# A nanobody against a leucine on an acidic helical face

One leucine stands out on the DUF2750 domain-containing protein from Oceanospirillaceae. It sits on a helix amid acidic and aromatic side chains, and all three binding loops (CDRs) of the starting nanobody converge on it. The structures and binding effects described here come from computation, and none is a laboratory measurement.

Target sequence: MRFTPYDEEYAAVPELRGAELLDYFLLRAFETEEVWSLREGKDWMIRDASEHRVMSLWPYKRYASDAALDIWQSGRPDAVALEYFLEDIIPELIADNILFDVMPRNGETGFLISPQKLASIFEGMMDAGEYRLDG

Starting nanobody: QVQLVESGGGLVQPGGSLRLSCAASRSLSSFTSVGWYRQAPGKERESVASHILGLFSDYADSVKGRFTISRDNAKNTVYLQMNSLKPEDTAVYYCTTLDRDTYSTSWGQGTQVTVSS

The two are predicted to dock like this:
């Protein structure tokens, strides 16, 4: 199981647009079973983005590190297991009306998505995988 | 539901070549990812090669430089060209897809590749 992007993959990330950013994140985070973001101290970094408060998500440390070195220098890359993310982190973010900014890169906003929708997608992916293995 | 039909597996000597094919029942543009996994006896399935979002191809380190994924969009078919085959490549090879809209994974029934003297 790979925990860093391939060179060709990394070079192609700037070309991802719109829903492709979400698609890429889902693919890689589901494969690794972990999600990367930035911390400020003990808390997750939450930012204002127009009319929303957002938490950034990446599938690999490399992307979170790039963002921290570029424009979010107070942030420290950190990961959580996908199961913990879905069970413990997402419910708290729903209560606080926080959105996810998925795959921001090169100073550009990624794909904005609600925690409810993202959790629903991951749960669907996990169910399909479990059913396929049993079938 | 998408149907995936693999072909092209078989018995080959070390150093030989095979080309696997996977015919999909839908356009390849409907998938976030198309690719190949393999499973050797007693081992976990592992990704071999994938073509992601029509933008890039990924390869496992163990096959990079020897295997090439390609596709023919007009035929809804994905290929895996396997060169310089080694006994360690012996496995059942599965075609896989990830649906762009539902994020469901689909798998073919698999094709056996055996590399042996």
């Amino acid at each position: 199981m790979r925990f860093t992007p391939y060179d060709e993959e990394y070079a192609a990330v700037p070309e991802l647009r719109g829903a492709e950013l979400l698609d890429y994140f889902l693919l890689r985070a589901f494969e690794t079973e972990e999600v990367w973001s930035l911390r400020e101290g003990k808390d997750w970094m939450i930012r204002d983005a127009s009319e929303h408060r957002v938490m950034s998500l990446w599938p690999y440390k490399r992307y979170a590190s790039d963002a921290a070195l570029d424009i979010w220098q107070s942030g420290r890359p950190d990961a959580v297991a996908l199961e913990y993310f879905l069970e413990d982190i997402i419910p708290e973010l729903i209560a606080d009306n926080i959105l996810f900014d998925v795959m921001p890169r090169n100073g550009e906003t990624g794909f904005l998505i609600s925690p409810q929708k993202l959790a629903s997608i991951f749960e669907g992916m996990m169910d399909a995988g479990e059913y396929r293995l049993d079938g | 539901q998408v149907q995936l039909v693999e072909s092209g597996g078989g018995l080959v000597q070390p150093g030989g070549s095979l080309r696997l094919s996977c015919a999909a029942s839908r356009s390849l543009s409907s998938f976030t990812s198309v690719g190949w996994y393999r499973q050797a006896p007693g081992k976990e399935r592992e990704s071999v090669a994938s073509h992601i979002l029509g933008l890039f191809s990924d390869y496992a380190d163990s096959v990079k430089g020897r295997f090439t994924i390609s596709r023919d969009n007009a035929k809804n078919t994905v290929y895996l060209q396997m060169n310089s085959l080694k006994p360690e490549d012996t496995a059942v090879y599965y075609c896989t897809t990830l649906d762009r809209d539902t994020y469901s994974t689909s798998w073919g029934q698999g094709t056996q590749v055996t590399v042996s003297s």

Numbering runs sequentially along each chain and follows no antibody scheme. The central leucine is the target's Leu27. Target residues named below are numbered under 32 or over 120, and the binder's fall between. Each variant is compared with the template, the best design up to that point.

## The central helix and its neighbours

L53R replaces a CDR2 leucine that rests against the target's Glu20 and Tyr24. Predicted binding affinity following L53R turns out lower. The variant has no reliable docked position. A nearby glutamate might seem to invite arginine, but this spot probably suits a compact nonpolar side chain. The template is unchanged.

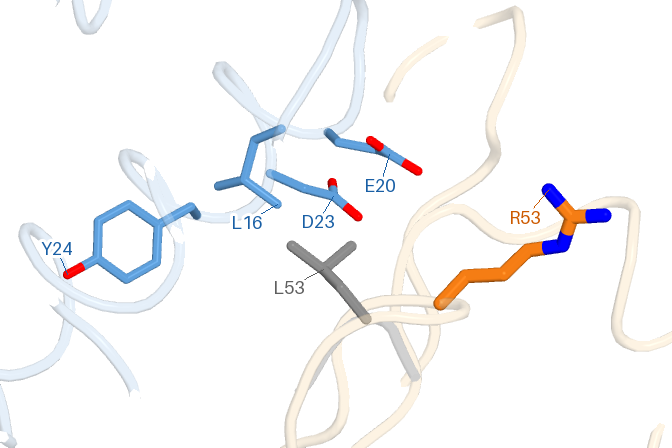
L53R near the target's Leu16, Glu20, Asp23 and Tyr24, with the old side chain gray, the new one orange and target residues blue. Each close-up shows one of several predicted models, with close polar atoms joined by dashes; the description keeps to bonds found in a majority of the models.

S33R and Y103H come together. Ser33 in CDR1 touches Leu27, while Tyr103 in CDR3 hydrogen-bonds to the target's Asp23 and lies against Leu26, Ile121 and Met125. Swap in both and the nanobody ends up a stronger predicted binder. Arg33 keeps the Leu27 contact and adds a salt bridge to Glu31; His103 retains only Ile121 and Met125. The arginine's reach plausibly helps, though the two effects cannot be separated here. Both enter the template.

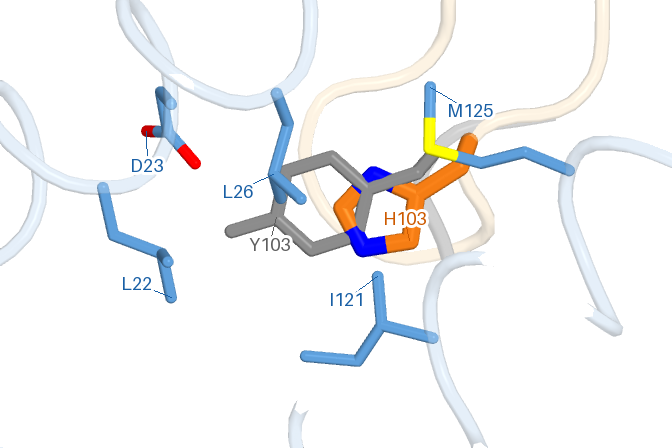
Y103H beside the target's Asp23, Leu26, Ile121 and Met125.

T105F changes a CDR3 threonine that only grazes the target's Arg132. Introducing T105F is predicted to raise binding. The new ring meets the target's Phe30, and the binder's Leu53 and Trp107 pick up Glu20 and Tyr131 respectively, although the Arg33 salt bridge drops out. Covering a previously unused aromatic surface probably explains the gain. Phe105 is carried forward.

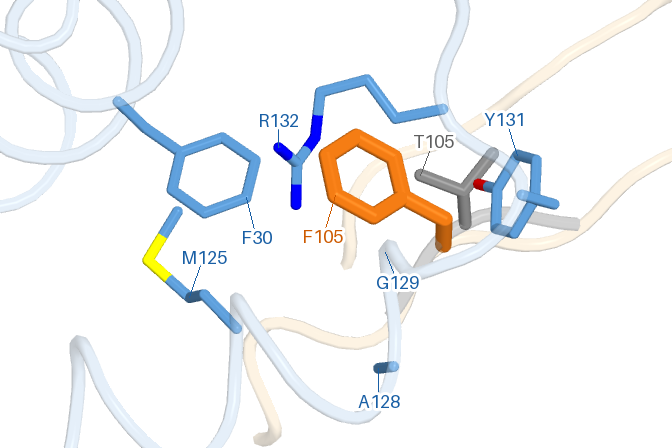
T105F among the target's Phe30, Met125, Tyr131 and Arg132.

F105L exchanges that ring, seated on Phe30, for a branched aliphatic group. Modelled binding after F105L deteriorates. Leu105 touches Tyr131 instead of Phe30. The Arg33 salt bridge returns, but Thr32 loses Leu27 and Trp107 loses Tyr131. Nonpolar character alone seems insufficient without the ring's size and flat face, so Phe105 stays.

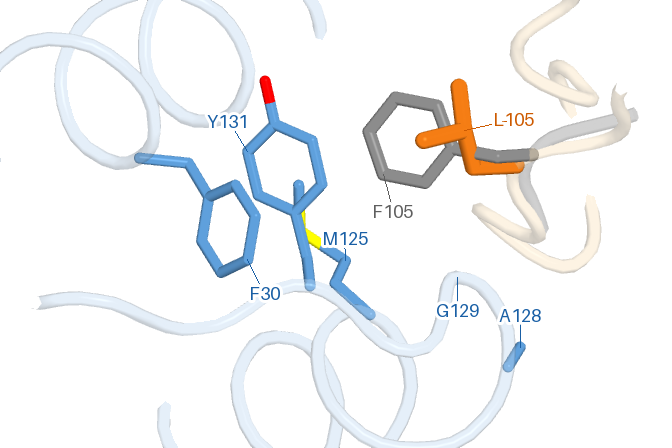
F105L with the target's Phe30, Met125 and Tyr131.

R33T shortens the CDR1 side chain that lies across Leu27. The binder with R33T is a far weaker predicted hit than the template. No trustworthy pose emerges. Since this template's Arg33 shows no salt bridge, the loss may reflect its long stem covering the leucine as much as its charge. Arg33 remains.

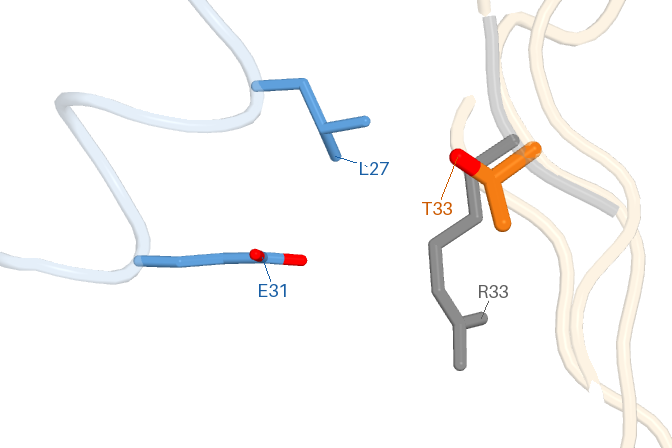
R33T beside the target's Leu27 and Glu31.

## CDR2 and the acidic flank

L55K alters a CDR2 leucine in contact with the target's Leu16. Computed affinity following L55K turns out higher. Lys55 still touches Leu16, and it adds a salt bridge to Glu20 and a hydrogen bond to the backbone of Glu15. Lysine probably suits the spot because its stem preserves the nonpolar contact while its tip reaches the oxygens beyond. It joins the template.

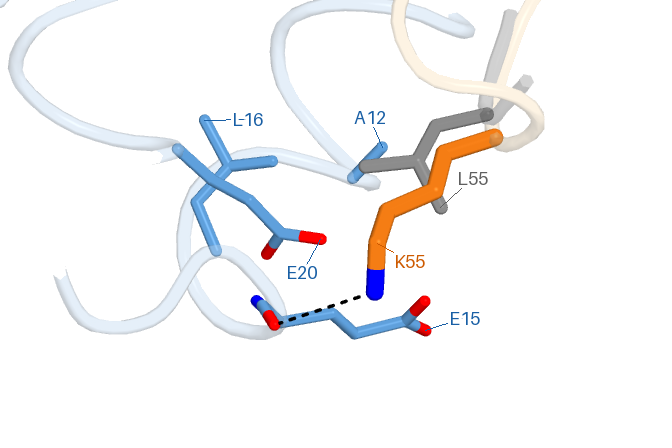
L55K near the target's Ala12, Glu15, Leu16 and Glu20.

D58Y and L98Y place tyrosines in CDR2 and CDR3. Asp58 touches the target's Tyr6 and pairs with Arg28, close to the like-charged Glu9; Leu98 contacts Leu27 and Met125. Swap in the pair and the nanobody ends up a far weaker predicted binder. It cannot be placed on the target with confidence. A forfeited salt bridge or a hydroxyl in nonpolar surroundings could be responsible, and neither substitution is kept.

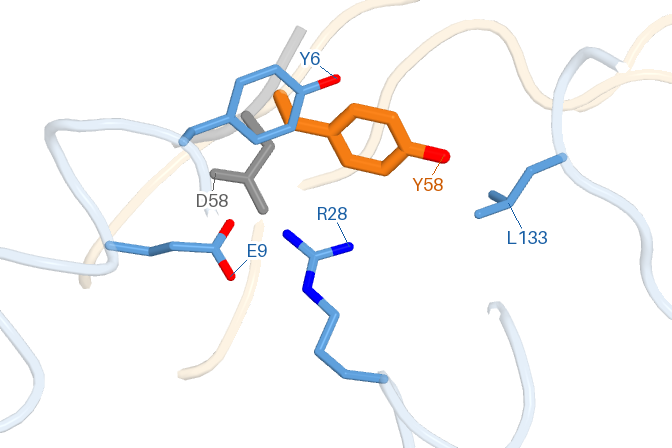
D58Y with the target's Tyr6, Glu9 and Arg28.

F56L accompanies L98Q. Phe56 in CDR2 spreads over the target's Glu9, Ala12 and Tyr24, and Leu98 again starts against Leu27 and Met125. Introducing both is expected to lower binding sharply. The modelled pose is again uncertain. One substitution shrinks a broad contact and the other makes a nonpolar one polar, so either could be the cause. The template stands.

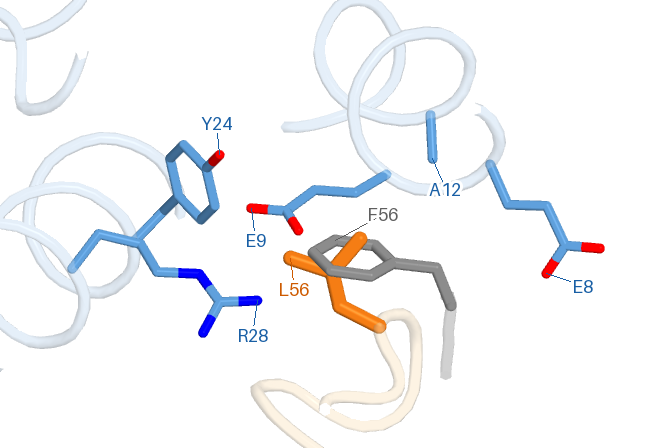
F56L against the target's Glu9, Ala12 and Tyr24.

## Packing around Leu27 and Tyr24

R33T is now tried on the template containing Lys55, where Arg33 still rests on Leu27. Predicted binding after R33T deteriorates steeply. This time a pose is available: Thr33 scarcely reaches Leu27, and the binder's Leu98 loses that residue too. This supports the inference that a long side chain helps close the packing around the leucine. Arg33 is retained.

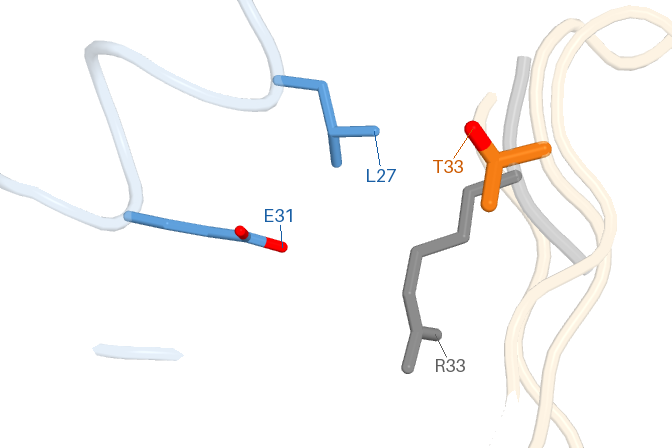
R33T with the target's Leu27 and Glu31.

I52L is combined with F105V. Ile52 in CDR2 touches Leu27, and Phe105 now contacts the target's Phe30, Met125 and Leu133. The binder with both is a much weaker predicted hit than the template. Leu52 maintains its contact, but Val105 gives up the ring's partners for Glu130, and Leu53 parts from Glu20. The valine is the likelier cause, given F105L, though it is not isolated. Both are set aside.

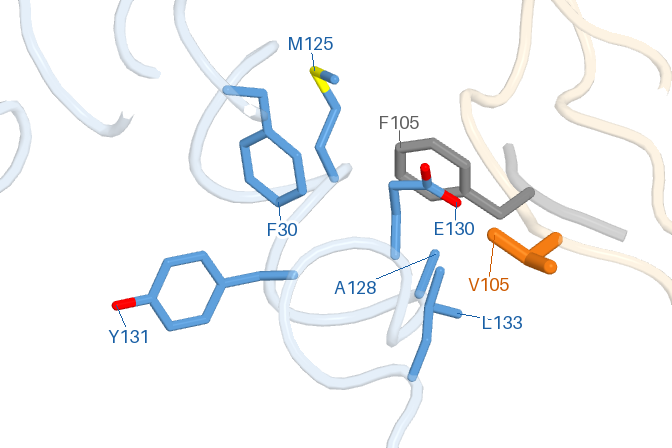
F105V near the target's Phe30, Met125, Glu130 and Leu133.

T32I modifies a CDR1 threonine lying against Asp23 and Leu27. Predicted affinity following T32I turns out higher. Ile32 has the same partners, so the contacts alone do not explain the gain. It may fit more snugly, keeping threonine's branched shape while trading a hydroxyl for nonpolar bulk. Ile32 passes into the template.

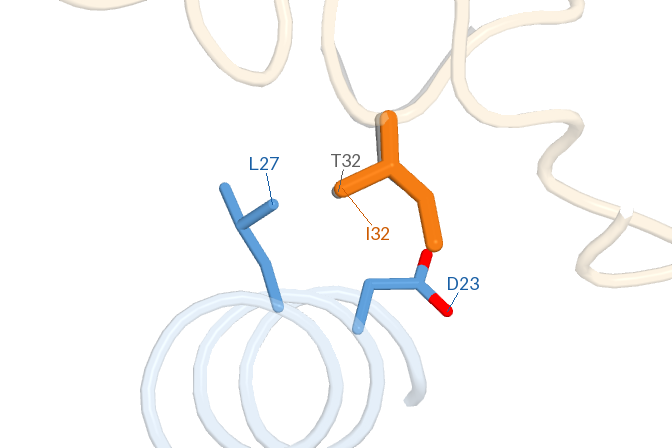
T32I against the target's Asp23 and Leu27.

F56R replaces the ring that contacts the target's Glu8, Glu9, Ala12 and Tyr24. Swap in F56R and the nanobody ends up a far weaker predicted binder. No dependable pose is found. Despite the surrounding glutamates, this position seems to need a rigid nonpolar face more than a complementary charge, which also fits the variant containing F56L. Phe56 stays.

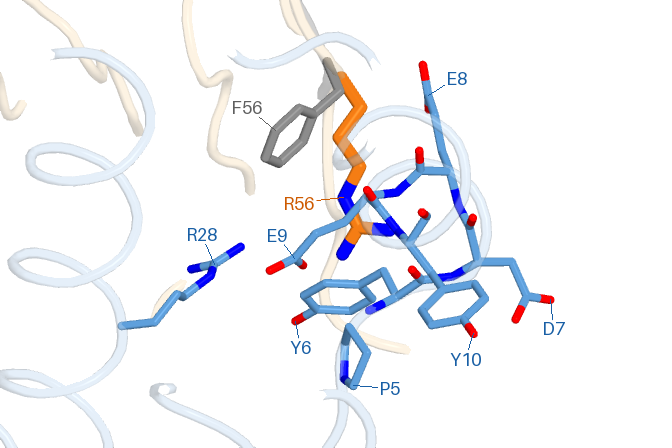
F56R, with the variant laid onto the earlier design's pose, near the target's Tyr6, Glu8, Glu9 and Arg28.

L98F and H103Y both affect CDR3, where Leu98 touches Leu27 and Met125, and His103 touches Leu26, Ile121 and Met125. Introducing the two is predicted to raise binding. Each keeps those partners, and the restored Tyr103 regains its hydrogen bond to Asp23. Salt bridges form from Arg33 to Glu31 and from framework Lys64 to Glu8, while Leu53 loses Asp23 and Tyr24. Fuller packing and the hydrogen bond may both contribute, and the pair is carried forward with the credit undivided.

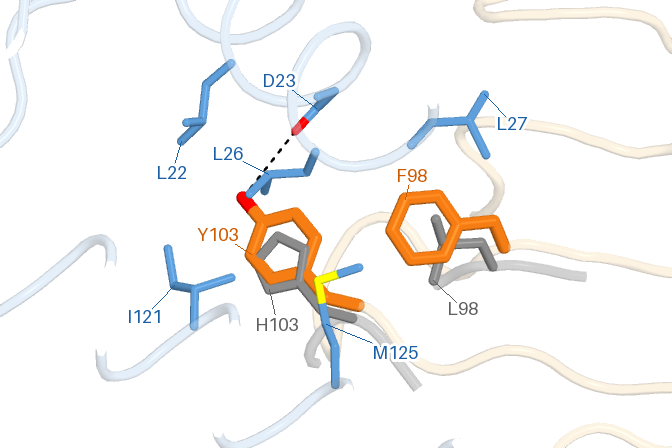
L98F and H103Y among the target's Asp23, Leu26, Leu27, Ile121 and Met125.

## The charged rim and the nonpolar contacts beside it

R33A is paired with D58E. Arg33 touches Leu27 and bridges to Glu31, near the like-charged Arg28; Asp58 touches Tyr6 and bridges to Arg28. Modelled binding after these substitutions deteriorates greatly. Glu58 reproduces the aspartate's contacts, whereas Ala33 hardly meets Leu27, and Lys55 shifts its packing from Glu20 to Leu16. The R33T results point toward the alanine, without clearing the glutamate. Neither is adopted.

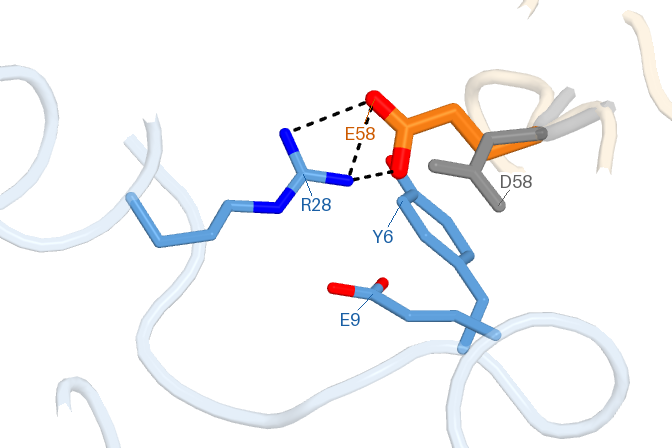
D58E with the target's Tyr6, Glu9 and Arg28.

I32R puts a positive charge where Ile32 rests on the target's Asp23. The binder with I32R is a far weaker predicted hit than the template. Arg32 does form a salt bridge with Asp23, but the pose shifts: Ile52 leaves Leu27, Lys55 stops packing against Glu20, and Lys64 loses its bridge to Glu8. The new ion pair apparently comes at the expense of the wider fit. Ile32 remains.

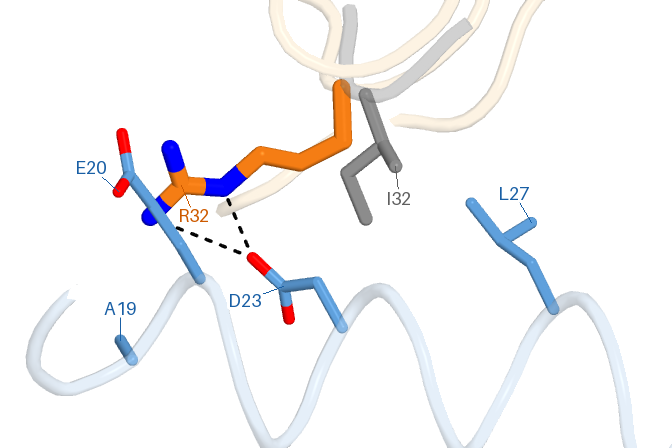
I32R near the target's Glu20, Asp23 and Leu27.

D58Q removes the charge of Asp58, which lies on Tyr6 between the attractive Arg28 and the repulsive Glu9. Computed affinity following D58Q turns out lower. Gln58 keeps Tyr6 but offers Arg28 only a hydrogen bond, and Lys55 loses its packing on Glu20. The salt bridge seems to be worth more than relief from the nearby like charge, so the template keeps Asp58.

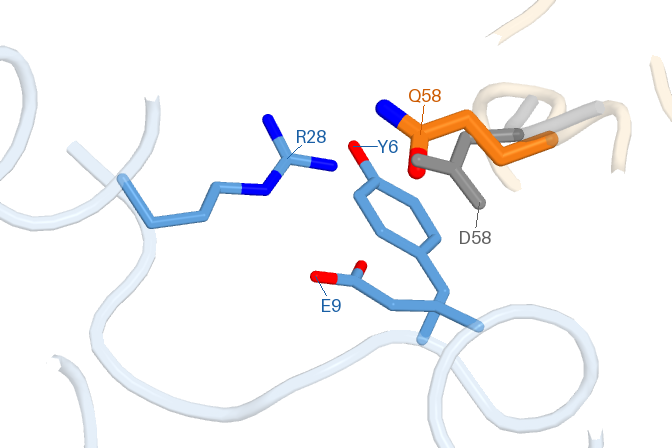
D58Q beside the target's Tyr6, Glu9 and Arg28.

S57A comes with F105M. Ser57 in CDR2 just brushes the target's Glu8, while Phe105 contacts Leu27, Phe30 and Met125. Swap in both and the nanobody ends up a much weaker predicted binder. Ala57 is as peripheral as the serine, but Met105 touches only Leu133, and Tyr103 loses its hydrogen bond to Asp23. Losing the ring is again the probable cause, though not a proven one. Both are dropped.

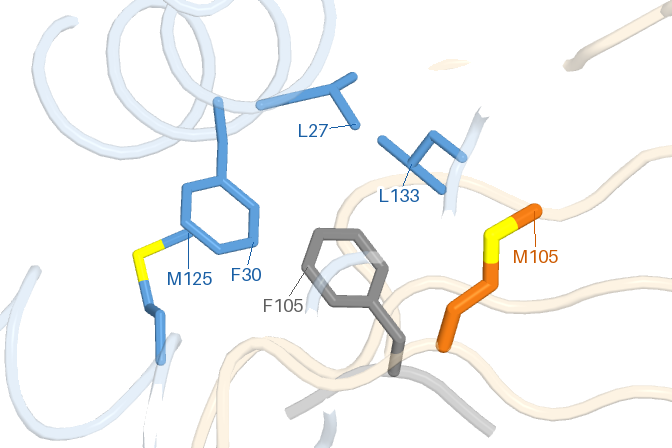
F105M with the target's Leu27, Phe30, Met125 and Leu133.

L53G removes the CDR2 side chain that now lies against the target's Leu16 and Glu20. Introducing L53G is predicted to lower binding substantially. Gly53 makes no lasting contact, Lys55 moves its packing from Glu20 to Leu16, and the Tyr103 hydrogen bond disappears. Taken with L53R, this suggests that the leucine supplies nonpolar bulk that steadies the loop. Leu53 is kept.

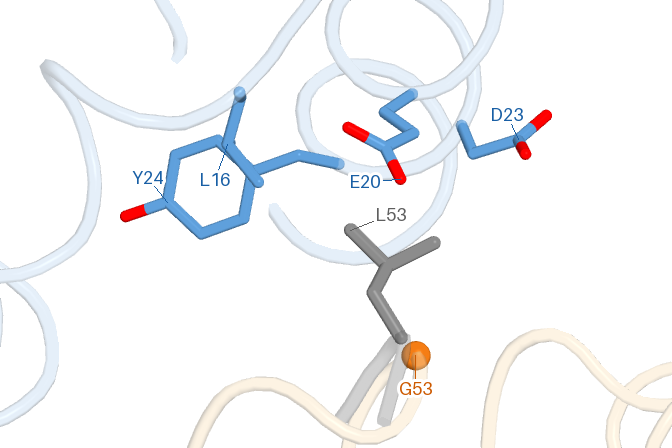
L53G near the target's Leu16, Glu20, Asp23 and Tyr24.

## What the target asks of a binder

The best design overall carries T32I, S33R, L55K, L98F and T105F, with position 103 back at its original tyrosine. It is predicted to bind far better than the starting nanobody, and its interface is modelled with confidence.

Final nanobody: QVQLVESGGGLVQPGGSLRLSCAASRSLSSFIRVGWYRQAPGKERESVASHILGKFSDYADSVKGRFTISRDNAKNTVYLQMNSLKPEDTAVYYCTTFDRDTYSFSWGQGTQVTVSS

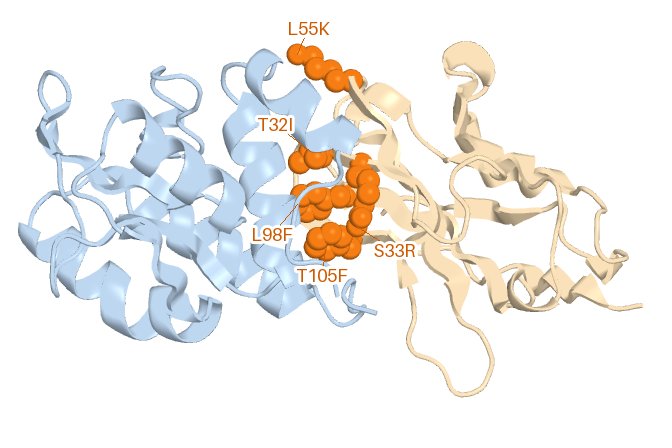
The whole final complex, with the target pale blue, the binder pale orange and the side chains that differ from the start as orange spheres.

The predictions favor close packing around the target's Leu27, supplied by the binder's Arg33, Ile52, Phe98 and Phe105. Position 33 appears to need a long side chain, position 105 an aromatic ring that reaches Phe30, and position 32 a branched nonpolar group beside Asp23. Tyr103 covers Leu26, Ile121 and Met125, although its separate advantage over histidine is untested. In CDR2, the models prefer leucine at 53 and phenylalanine at 56, the latter lying across Ala12 and Tyr24.

Charge is favored around this packing: Lys55 toward Glu20, Asp58 toward Arg28, and the tip of Arg33 toward Glu31. The unvaried Arg100 and Lys64 pair with Asp23 and Glu8.

The predictions argue against shortening the side chain at 33 or 53, giving up the ring at 56 or 105, and neutralizing Asp58. Polar groups at 98 are suspect, though they appear only alongside other substitutions. An acidic neighbour is also no sufficient reason to add a positive charge: arginine at 32, 53 or 56 lowers predicted binding, whereas lysine at 55, which keeps its predecessor's contact as it gains a salt bridge, raises it.